Designing a minibinder against GILT

The target is gamma interferon inducible lysosomal thiol reductase (GILT) from leotiomyceta, possibly one domain of it: MPFSEKLDREYTLPQSHTRREMPPRRLRTWTAGFAVVAFLYFAWSYSHGTELVAPLHIADQWSARSDGRVDCGRGRERLEQGETGMQQVVDKQLVPLEAHIMSKCPDAQECLKLLVLPTMQRVVDKVNFTLSFIGATTDNDGVSCKHGPPECLGNIIELCAASLYADPKISLGFTMCLEREYQNIPDKSLLEDCALEHGIDFEKLTECGEEDNGGKGVGLLRDSVRRSTDAGVTKSCTVRLDEEIYCVRDGGQWKDCPSGAGVNDLVLAIEKKYRASEAGTPQSTAH

The starting binder has 88 residues: MILYLIFVELKLPEGTTEEEKEKIKKEFFELFKEIFKEVMGEEVDENFATVRIKDGVLRVYHWVDVPNLKEAQRKQADINKKFAEKLQ

Here is the predicted structure of the unmutated complex.
């Protein structure tokens, strides 16, 4: 039985409802209902070649990146004097630690399981952890992933978890839960089970990826892919410590790990950099 | 190829009960699967789909892989047209 025949018998279509009166206490609901009707008209217009609002989004990101670029040498010095003058207390500098992965890569699973997660469990209070993804940005605000659309969606979900849950004990735990079964990413049962296990609101997680008709999820992934590309990273998994390549897991082997690929090796390297930021004034990192 | 999010919406009548919401949700998703197959030439993959009711609006989302934004918009328009035809 066609759904439209059943719906006509049981429910009034939106067209007839949107022309009825608006109760005062439903003003916000009326506004939402009006937005739905207006959206249908705009969606019809967009189907004939209307562009996304990507130019406005891009401009905002470029402005933020320009500010970040200025902070490198000159901005940091001015911030140090301002911070020192206001706080009178020198806080330790968290050590940047970044893992670059593809969500459906077996090397990502092993890298996180054997090195990144156990290290983070010992040093979480000493690092500024970032999870970044490897892929390719395409024209027209697109993104492509080596293992296809399932990987792109897995990457978006893991990025959304990190965006919604700043505590890496939650977001990286969730990521590792998915990565234990990377071949099954993005199966809904896997996503829901891992979200439940790590105290993540699954509805908010999926809403993050879907916001702006998928624009937020794709935008997060494009930004992440750019971070990996700008860092010169092409291999999943690549671990960067203090913005330098520390170790690579590729083809089931550890590569380019001059300080060692063991958990103890990475912990010692992190602690050395962390102590250097504590013992030194903010100028100790100016070299 | 680009990853794109297809979606459709249906405003629910005021006073729709939770039992009615679940019934409409199932029926609307079945209609979506039929239309998606007609337009996209492939079956819905429920791992790429979300069906959600929020603030009185039923939404169905489905991630797709399409050659470019213009083709994505064309597919979205074709889906919207078929929904309008079947809900009239």
């Amino acid at each position: 039985m066609p759904f439209s025949e059943k719906l006509d018998r049981e429910y009034t279509l939106p067209q007839s409802h949107t022309r009825r009166e608006m109760p005062p206490r439903r003003l916000r609901t009326w506004t939402a209902g009006f937005a739905v009707v207006a959206f249908l008209y705009f969606a019809w217009s967009y189907s004939h070649g209307t562009e996304l609002v990507a130019p406005l989004h891009i401009a905002d990101q470029w402005s933020a990146r320009s500010d970040g670029r200025v902070d490198c040498g000159r901005g940091r010095e001015r911030l140090e004097q301002g911070e020192t003058g206001m706080q009178q207390v020198v806080d330790k500098q968290l050590v940047p630690l970044e893992a670059h992965i593809m969500s459906k890569c077996p090397d990502a699973q092993e890298c996180l399981k054997l090195l990144v997660l156990p290290t983070m469990q010992r040093v979480v209070d000493k690092v500024n952890f970032t999870l970044s993804f490897i892929g390719a940005t395409t024209d027209n605000d697109g993104v492509s992933c080596k293992h296809g659309p399932p990987e792109c969606l897995g990457n978006i979900i893991e990025l959304c978890a990190a965006s919604l849950y700043a505590d890496p004990k939650i977001s990286l735990g969730f990521t590792m839960c998915l990565e234990r079964e990377y071949q099954n990413i993005p199966d809904k049962s896997l996503l829901e089970d891992c979200a439940l296990e790590h105290g993540i609101d699954f509805e908010k997680l999926t809403e993050c990826g879907e916001e702006d008709n998928g624009g937020k999820g794709v935008g997060l992934l494009r930004d992440s892919v750019r971070r990996s590309t700008d860092a010169g990273v092409t291999k999943s998994c690549t671990v960067r410590l203090d913005e330098e390549i520390y170790c690579v897991r590729d083809g089931g082997q550890w590569k380019d790990c001059p300080s060692g690929a063991g958990v103890n090796d990475l912990v010692l390297a992190i602690e050395k950099k962390y102590r250097a930021s504590e013992a030194g004034t903010p100028q100790s990192t100016a070299h | 190829m680009i990853l794109y999010l297809i979606f459709v919406e249906l405003k629910l009548p005021e006073g729709t009960t939770e039992e009615e919401k679940e019934k409409i949700k199932k029926e609307f998703f079945e209609l979506f699967k039929e239309i998606f197959k007609e337009v996209m030439g492939e079956e819905v993959d429920e791992n790429f789909a979300t069906v959600r009711i929020k603030d009185g609006v039923l939404r169905v989302y489905h991630w797709v892989d399409v050659p470019n934004l213009k083709e994505a918009q064309r597919k979205q328009a074709d889906i919207n047209k078929k929904f309008a035809e079947k809900l009239q």

The site centers on a nonpolar patch of the target around P149 and L153, with K188 and an acidic helix bearing E203, E207 and E210 nearby. No one has measured binding here, so every structure and outcome is computed. Each candidate is made from, and compared with, the best design so far, called the template.

1. What does L31->D/Y61->W do to the starting binder? It scores far below the template. In the first helix, binder L31 rests against target F3, a nonpolar contact that aspartate does not keep. On the third strand, tryptophan lies against target E210 as tyrosine did. The new charge or the bulkier ring could be responsible.

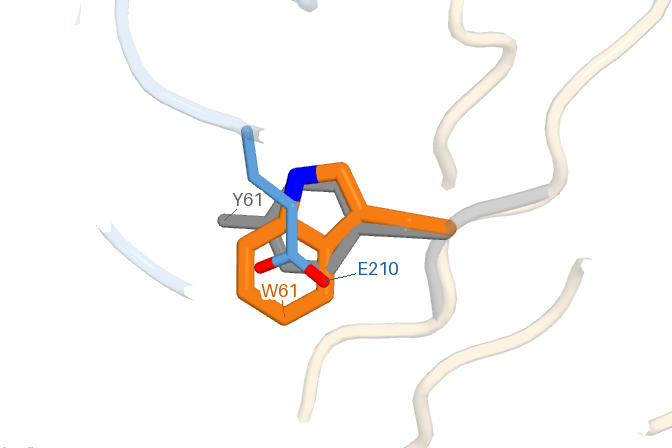
Y61->W beside target E210, with the old side chain gray, the new one orange and target residues blue. Only one of the repeated predictions is pictured each time, with dashes for its possible hydrogen bonds; the description keeps to bonds found in a majority of the models.

2. How does E9->Q/T50->E fare? The calculation strongly disfavors it. Binder position 9 has no lasting target contact either way. On the second strand, T50 hydrogen bonds to target E210; glutamate instead forms a salt bridge with target K188 and meets T206, but puts negative charge near E210. Repulsion plausibly outweighs the gains, and the binder shifts, with its R52 losing a salt bridge to target E203.

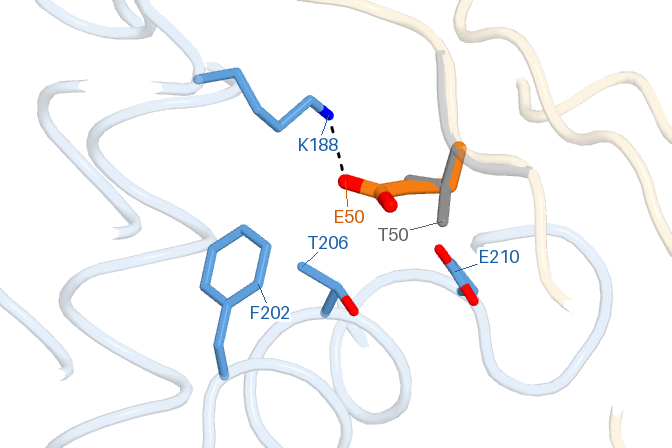
T50->E with target K188, F202, T206 and E210.

3. What comes of shortening two side chains with I2->G/I24->V? This is predicted to improve binding and becomes the template. Binder position 2 trades contact with target G142 for a faint brush with V143, while position 24 in the first helix moves from target Y11 to F3. In the new pose, binder L3 gains a backbone hydrogen bond with target V143 and a contact with C152. Flexible glycine may let the strand settle there, though neither mutation is tested alone.

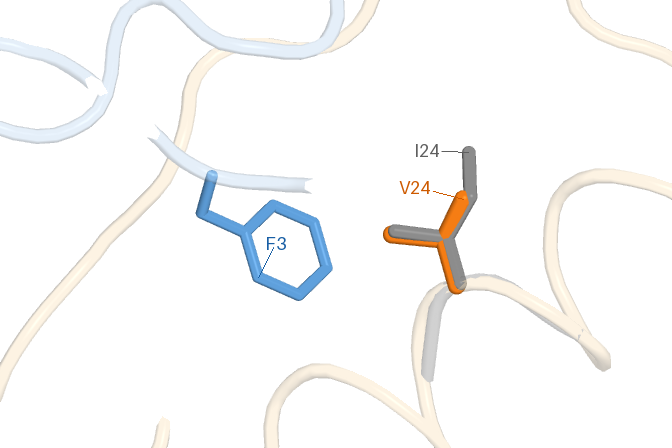
I24->V beside target F3.

4. Where does K54->M/Q73->K land? Far below the template. Binder K54, on the second strand, forms a salt bridge with target E207; methionine still touches that glutamate but offers no charge. Position 73 has no stable target contact before or after, so the lost charge pair is the likelier cause.

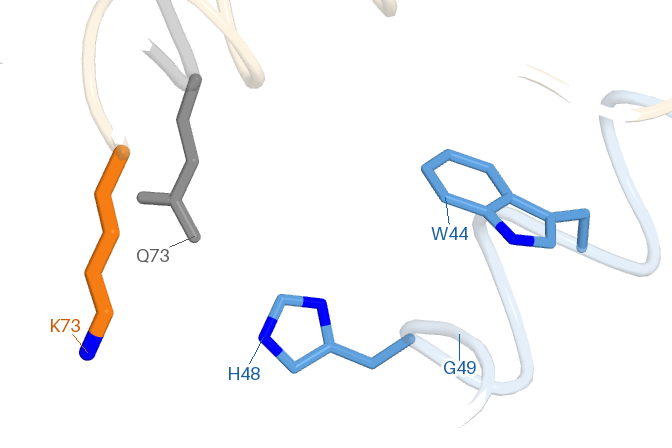
Q73->K with target W44, H48 and G49.

5. Does F7->Y/K81->E make a difference? It scores about level, and the template stays. Either ring at binder position 7 lies against target N213, although tyrosine drops a contact with target L52. Position 81, in the second helix, stays out of the interface.

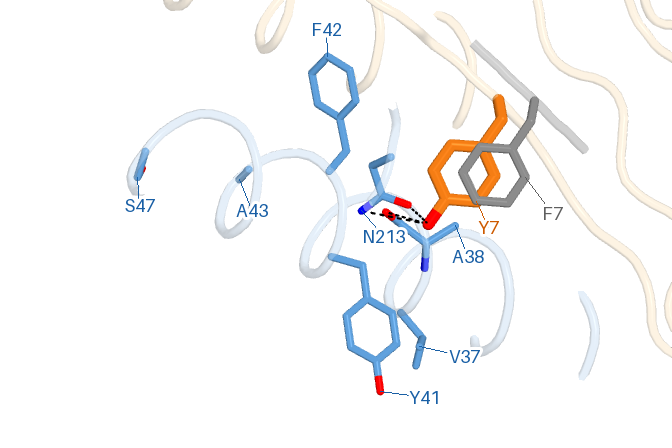
F7->Y with target residues including Y41, F42 and N213.

6. What happens with L3->A/N80->F? The pair is predicted to impair binding severely. In the template, binder L3 nestles against target P149, C152 and L153, and binder N80 meets target W44. The mutant cannot be placed reliably, so there are no new contacts to read. Alanine may leave the nonpolar patch underfilled, but the large ring at 80 could also interfere.

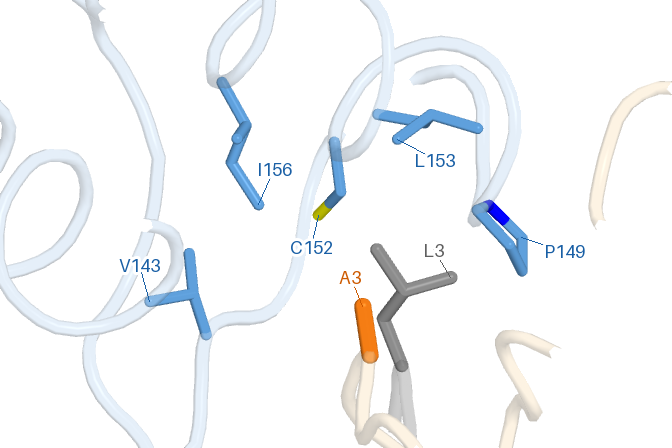
L3->A with target V143, P149, C152, L153 and I156.

7. And N47->Q/L87->M? This candidate is heavily disfavored by the calculation. Binder loop residue N47 hydrogen bonds to target D187 and the backbone of K188. The longer glutamine keeps the D187 bond and touches target P186, but loses the backbone bond. Meanwhile binder M87 picks up target Y11, and binder V24 leaves target F3. The loop may need asparagine's shorter reach, though the helix changes cloud that inference.

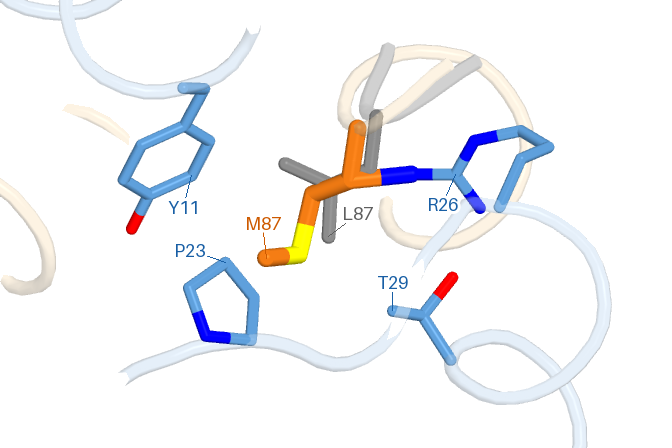
L87->M with target Y11, P23, R26 and T29.

8. What is the effect of L3->F/L69->S? It is predicted to boost binding, and both mutations enter the template. Binder F3 keeps leucine's backbone bond and nonpolar contacts while also pressing against target V143 and I156. In the second helix, L69 only grazed target N140, whereas serine hydrogen bonds to target D141 and, through its backbone, to D139. Binder Y4 also settles against D141. Fuller coverage of the nonpolar patch and a polar partner for the aspartates may both contribute.

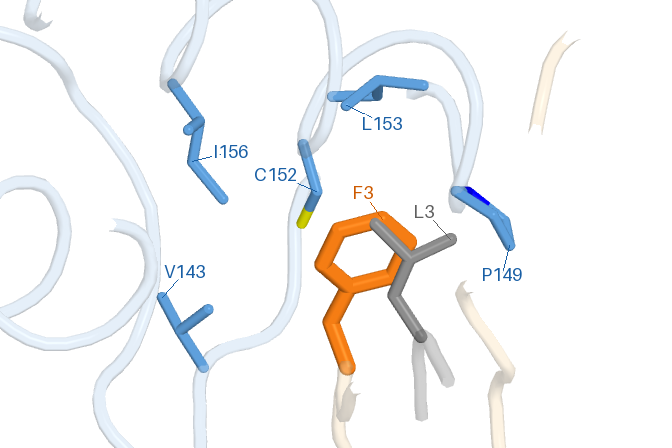
L3->F with target V143, P149, C152, L153 and I156.

9. How does the calculation treat E27->S/E46->K? As about neutral, leaving the template unchanged. Binder position 27 gives up only a glancing contact with target F34. Position 46 bonds to target K188 through its backbone, which probably explains why reversing its charge is tolerated.

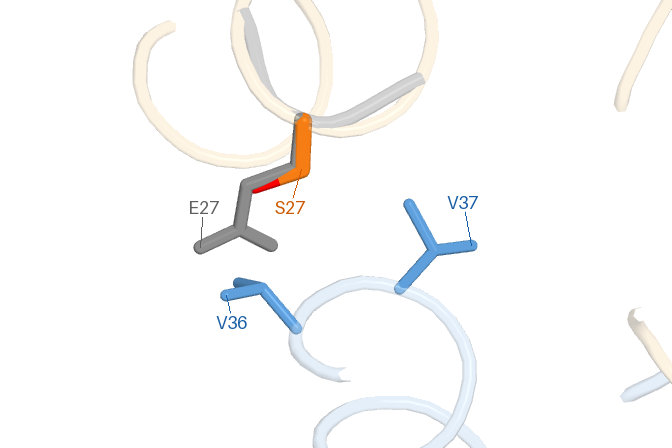
E27->S with target V36 and V37.

10. What about F3->L/F7->Y? Binding is predicted to diminish. Leucine at binder position 3 retains the backbone bond but loses the ring's snug fit against target V143, L153 and I156. Binder Y7 keeps target N213 and adds V36. Since tyrosine is tolerated in candidate 5, the smaller side chain at 3 is the likelier culprit.

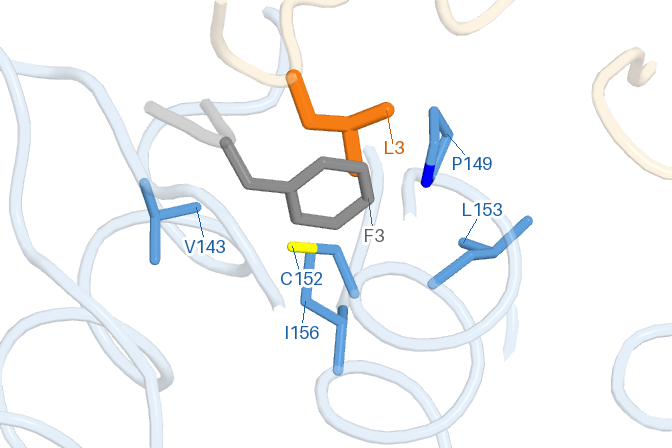
F3->L with target V143, P149, C152, L153 and I156.

11. Does L10->K/K81->S change the picture? It is predicted to be harmless, but is not kept. Lysine abandons binder L10's contact with target Y41, and position 81 again has no regular partner. The Y41 contact appears to matter little.

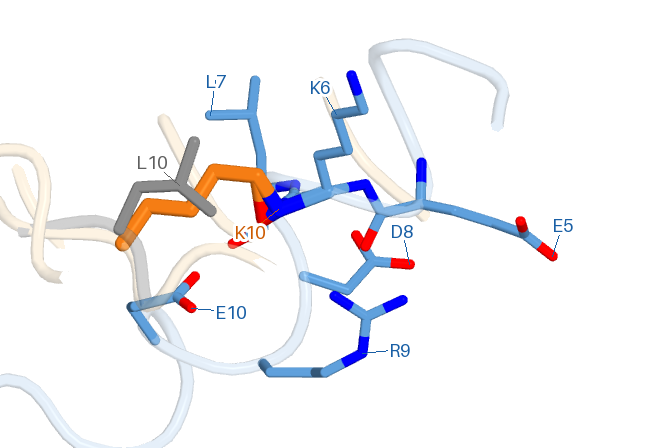
L10->K with the target stretch from E5 to E10.

12. How does F7->T/Y61->F compare? It scores roughly even with the template, which stays. Threonine only skims target N213, and phenylalanine still lies against target E210, suggesting that neither the ring at 7 nor the hydroxyl at 61 is essential. Binder R52 also loses salt bridges to target E203 and E207, and the contacts do not explain why that costs so little.

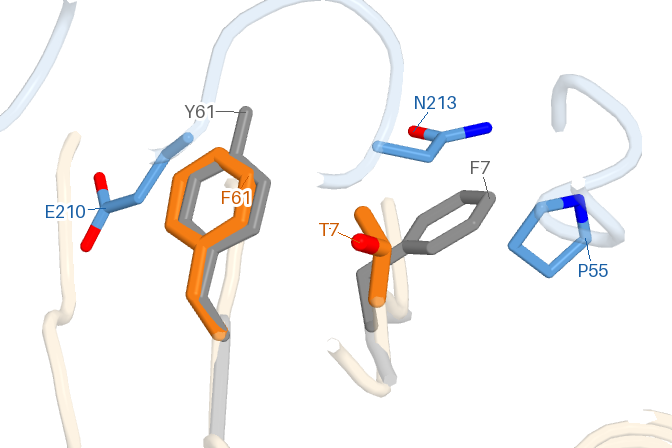
F7->T/Y61->F with target P55, E210 and N213.

13. What follows from L5->P/L10->Y? The pair is predicted to be harmful. Binder L5 lies across target E210, N213 and G214; proline keeps only G214 of these and adds W62. Binder Y4 exchanges its hydrogen bond to target D141 for one to T138. Position 10 loses target Y41, as it does harmlessly in candidate 11, so suspicion falls on proline, which lacks a backbone NH and may distort the first strand.

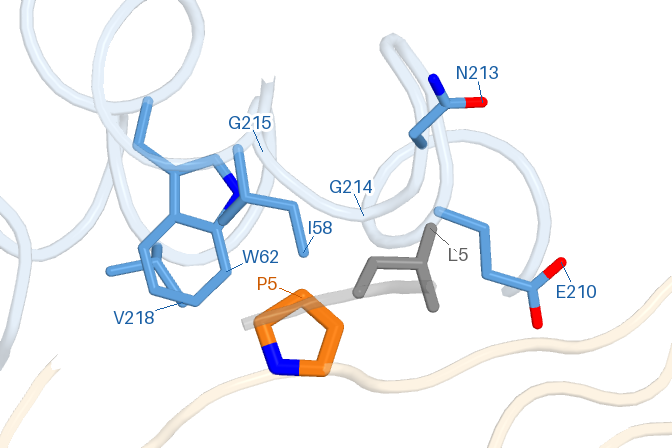
L5->P with target residues including W62, E210, N213 and G214.

14. Where does N68->D/K81->R stand? About level with the template, so it is not carried forward. Either residue at binder loop position 68 makes only slight contact with target D139, and position 81 remains unengaged.

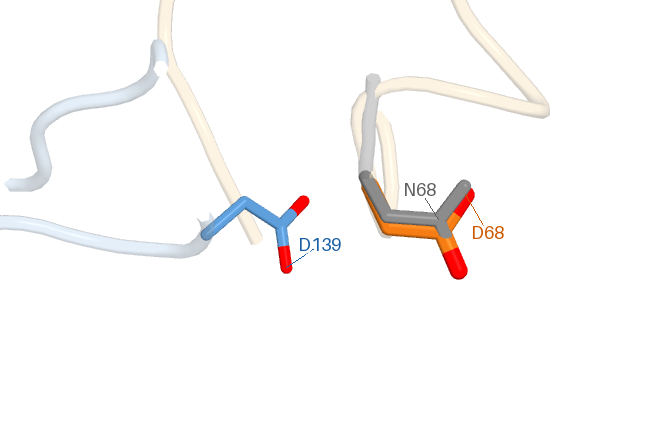
N68->D beside target D139.

The best design is candidate 8, which carries I2->G/L3->F/I24->V/L69->S and scores far above the start, with a confidently predicted interface: MGFYLIFVELKLPEGTTEEEKEKVKKEFFELFKEIFKEVMGEEVDENFATVRIKDGVLRVYHWVDVPNSKEAQRKQADINKKFAEKLQ

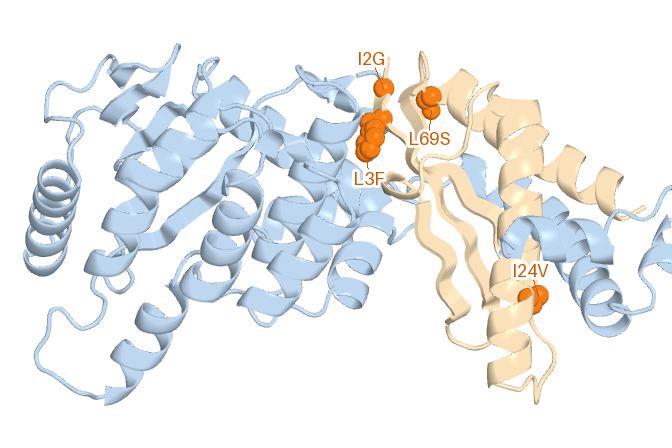
The final complex, with the target pale blue, the binder pale orange and side chains that differ from the start as orange spheres.

The predictions favor a first strand that bonds to the backbone of target V143 and sets a large nonpolar side chain, phenylalanine at binder position 3, against target P149, C152, L153 and I156. Binder F48 and W63 share that patch, though neither is varied. Glycine at 2, valine at 24 and serine at 69 are favored as members of pairs, with serine supplying hydrogen bonds to the target's aspartates.

Around this core, the calculation prefers binder L5 and a neutral T50 at target E210, a positive K54 opposite target E207, and a short amide, N47, by target D187 and K188. Binder positions 7, 10, 27, 46, 68 and 81 tolerate change. Judging from paired mutations, the things to avoid are a smaller residue at 3, proline at 5, a longer amide at 47, negative charge at 50, loss of charge at 54, and aspartate at 31 combined with tryptophan at 61.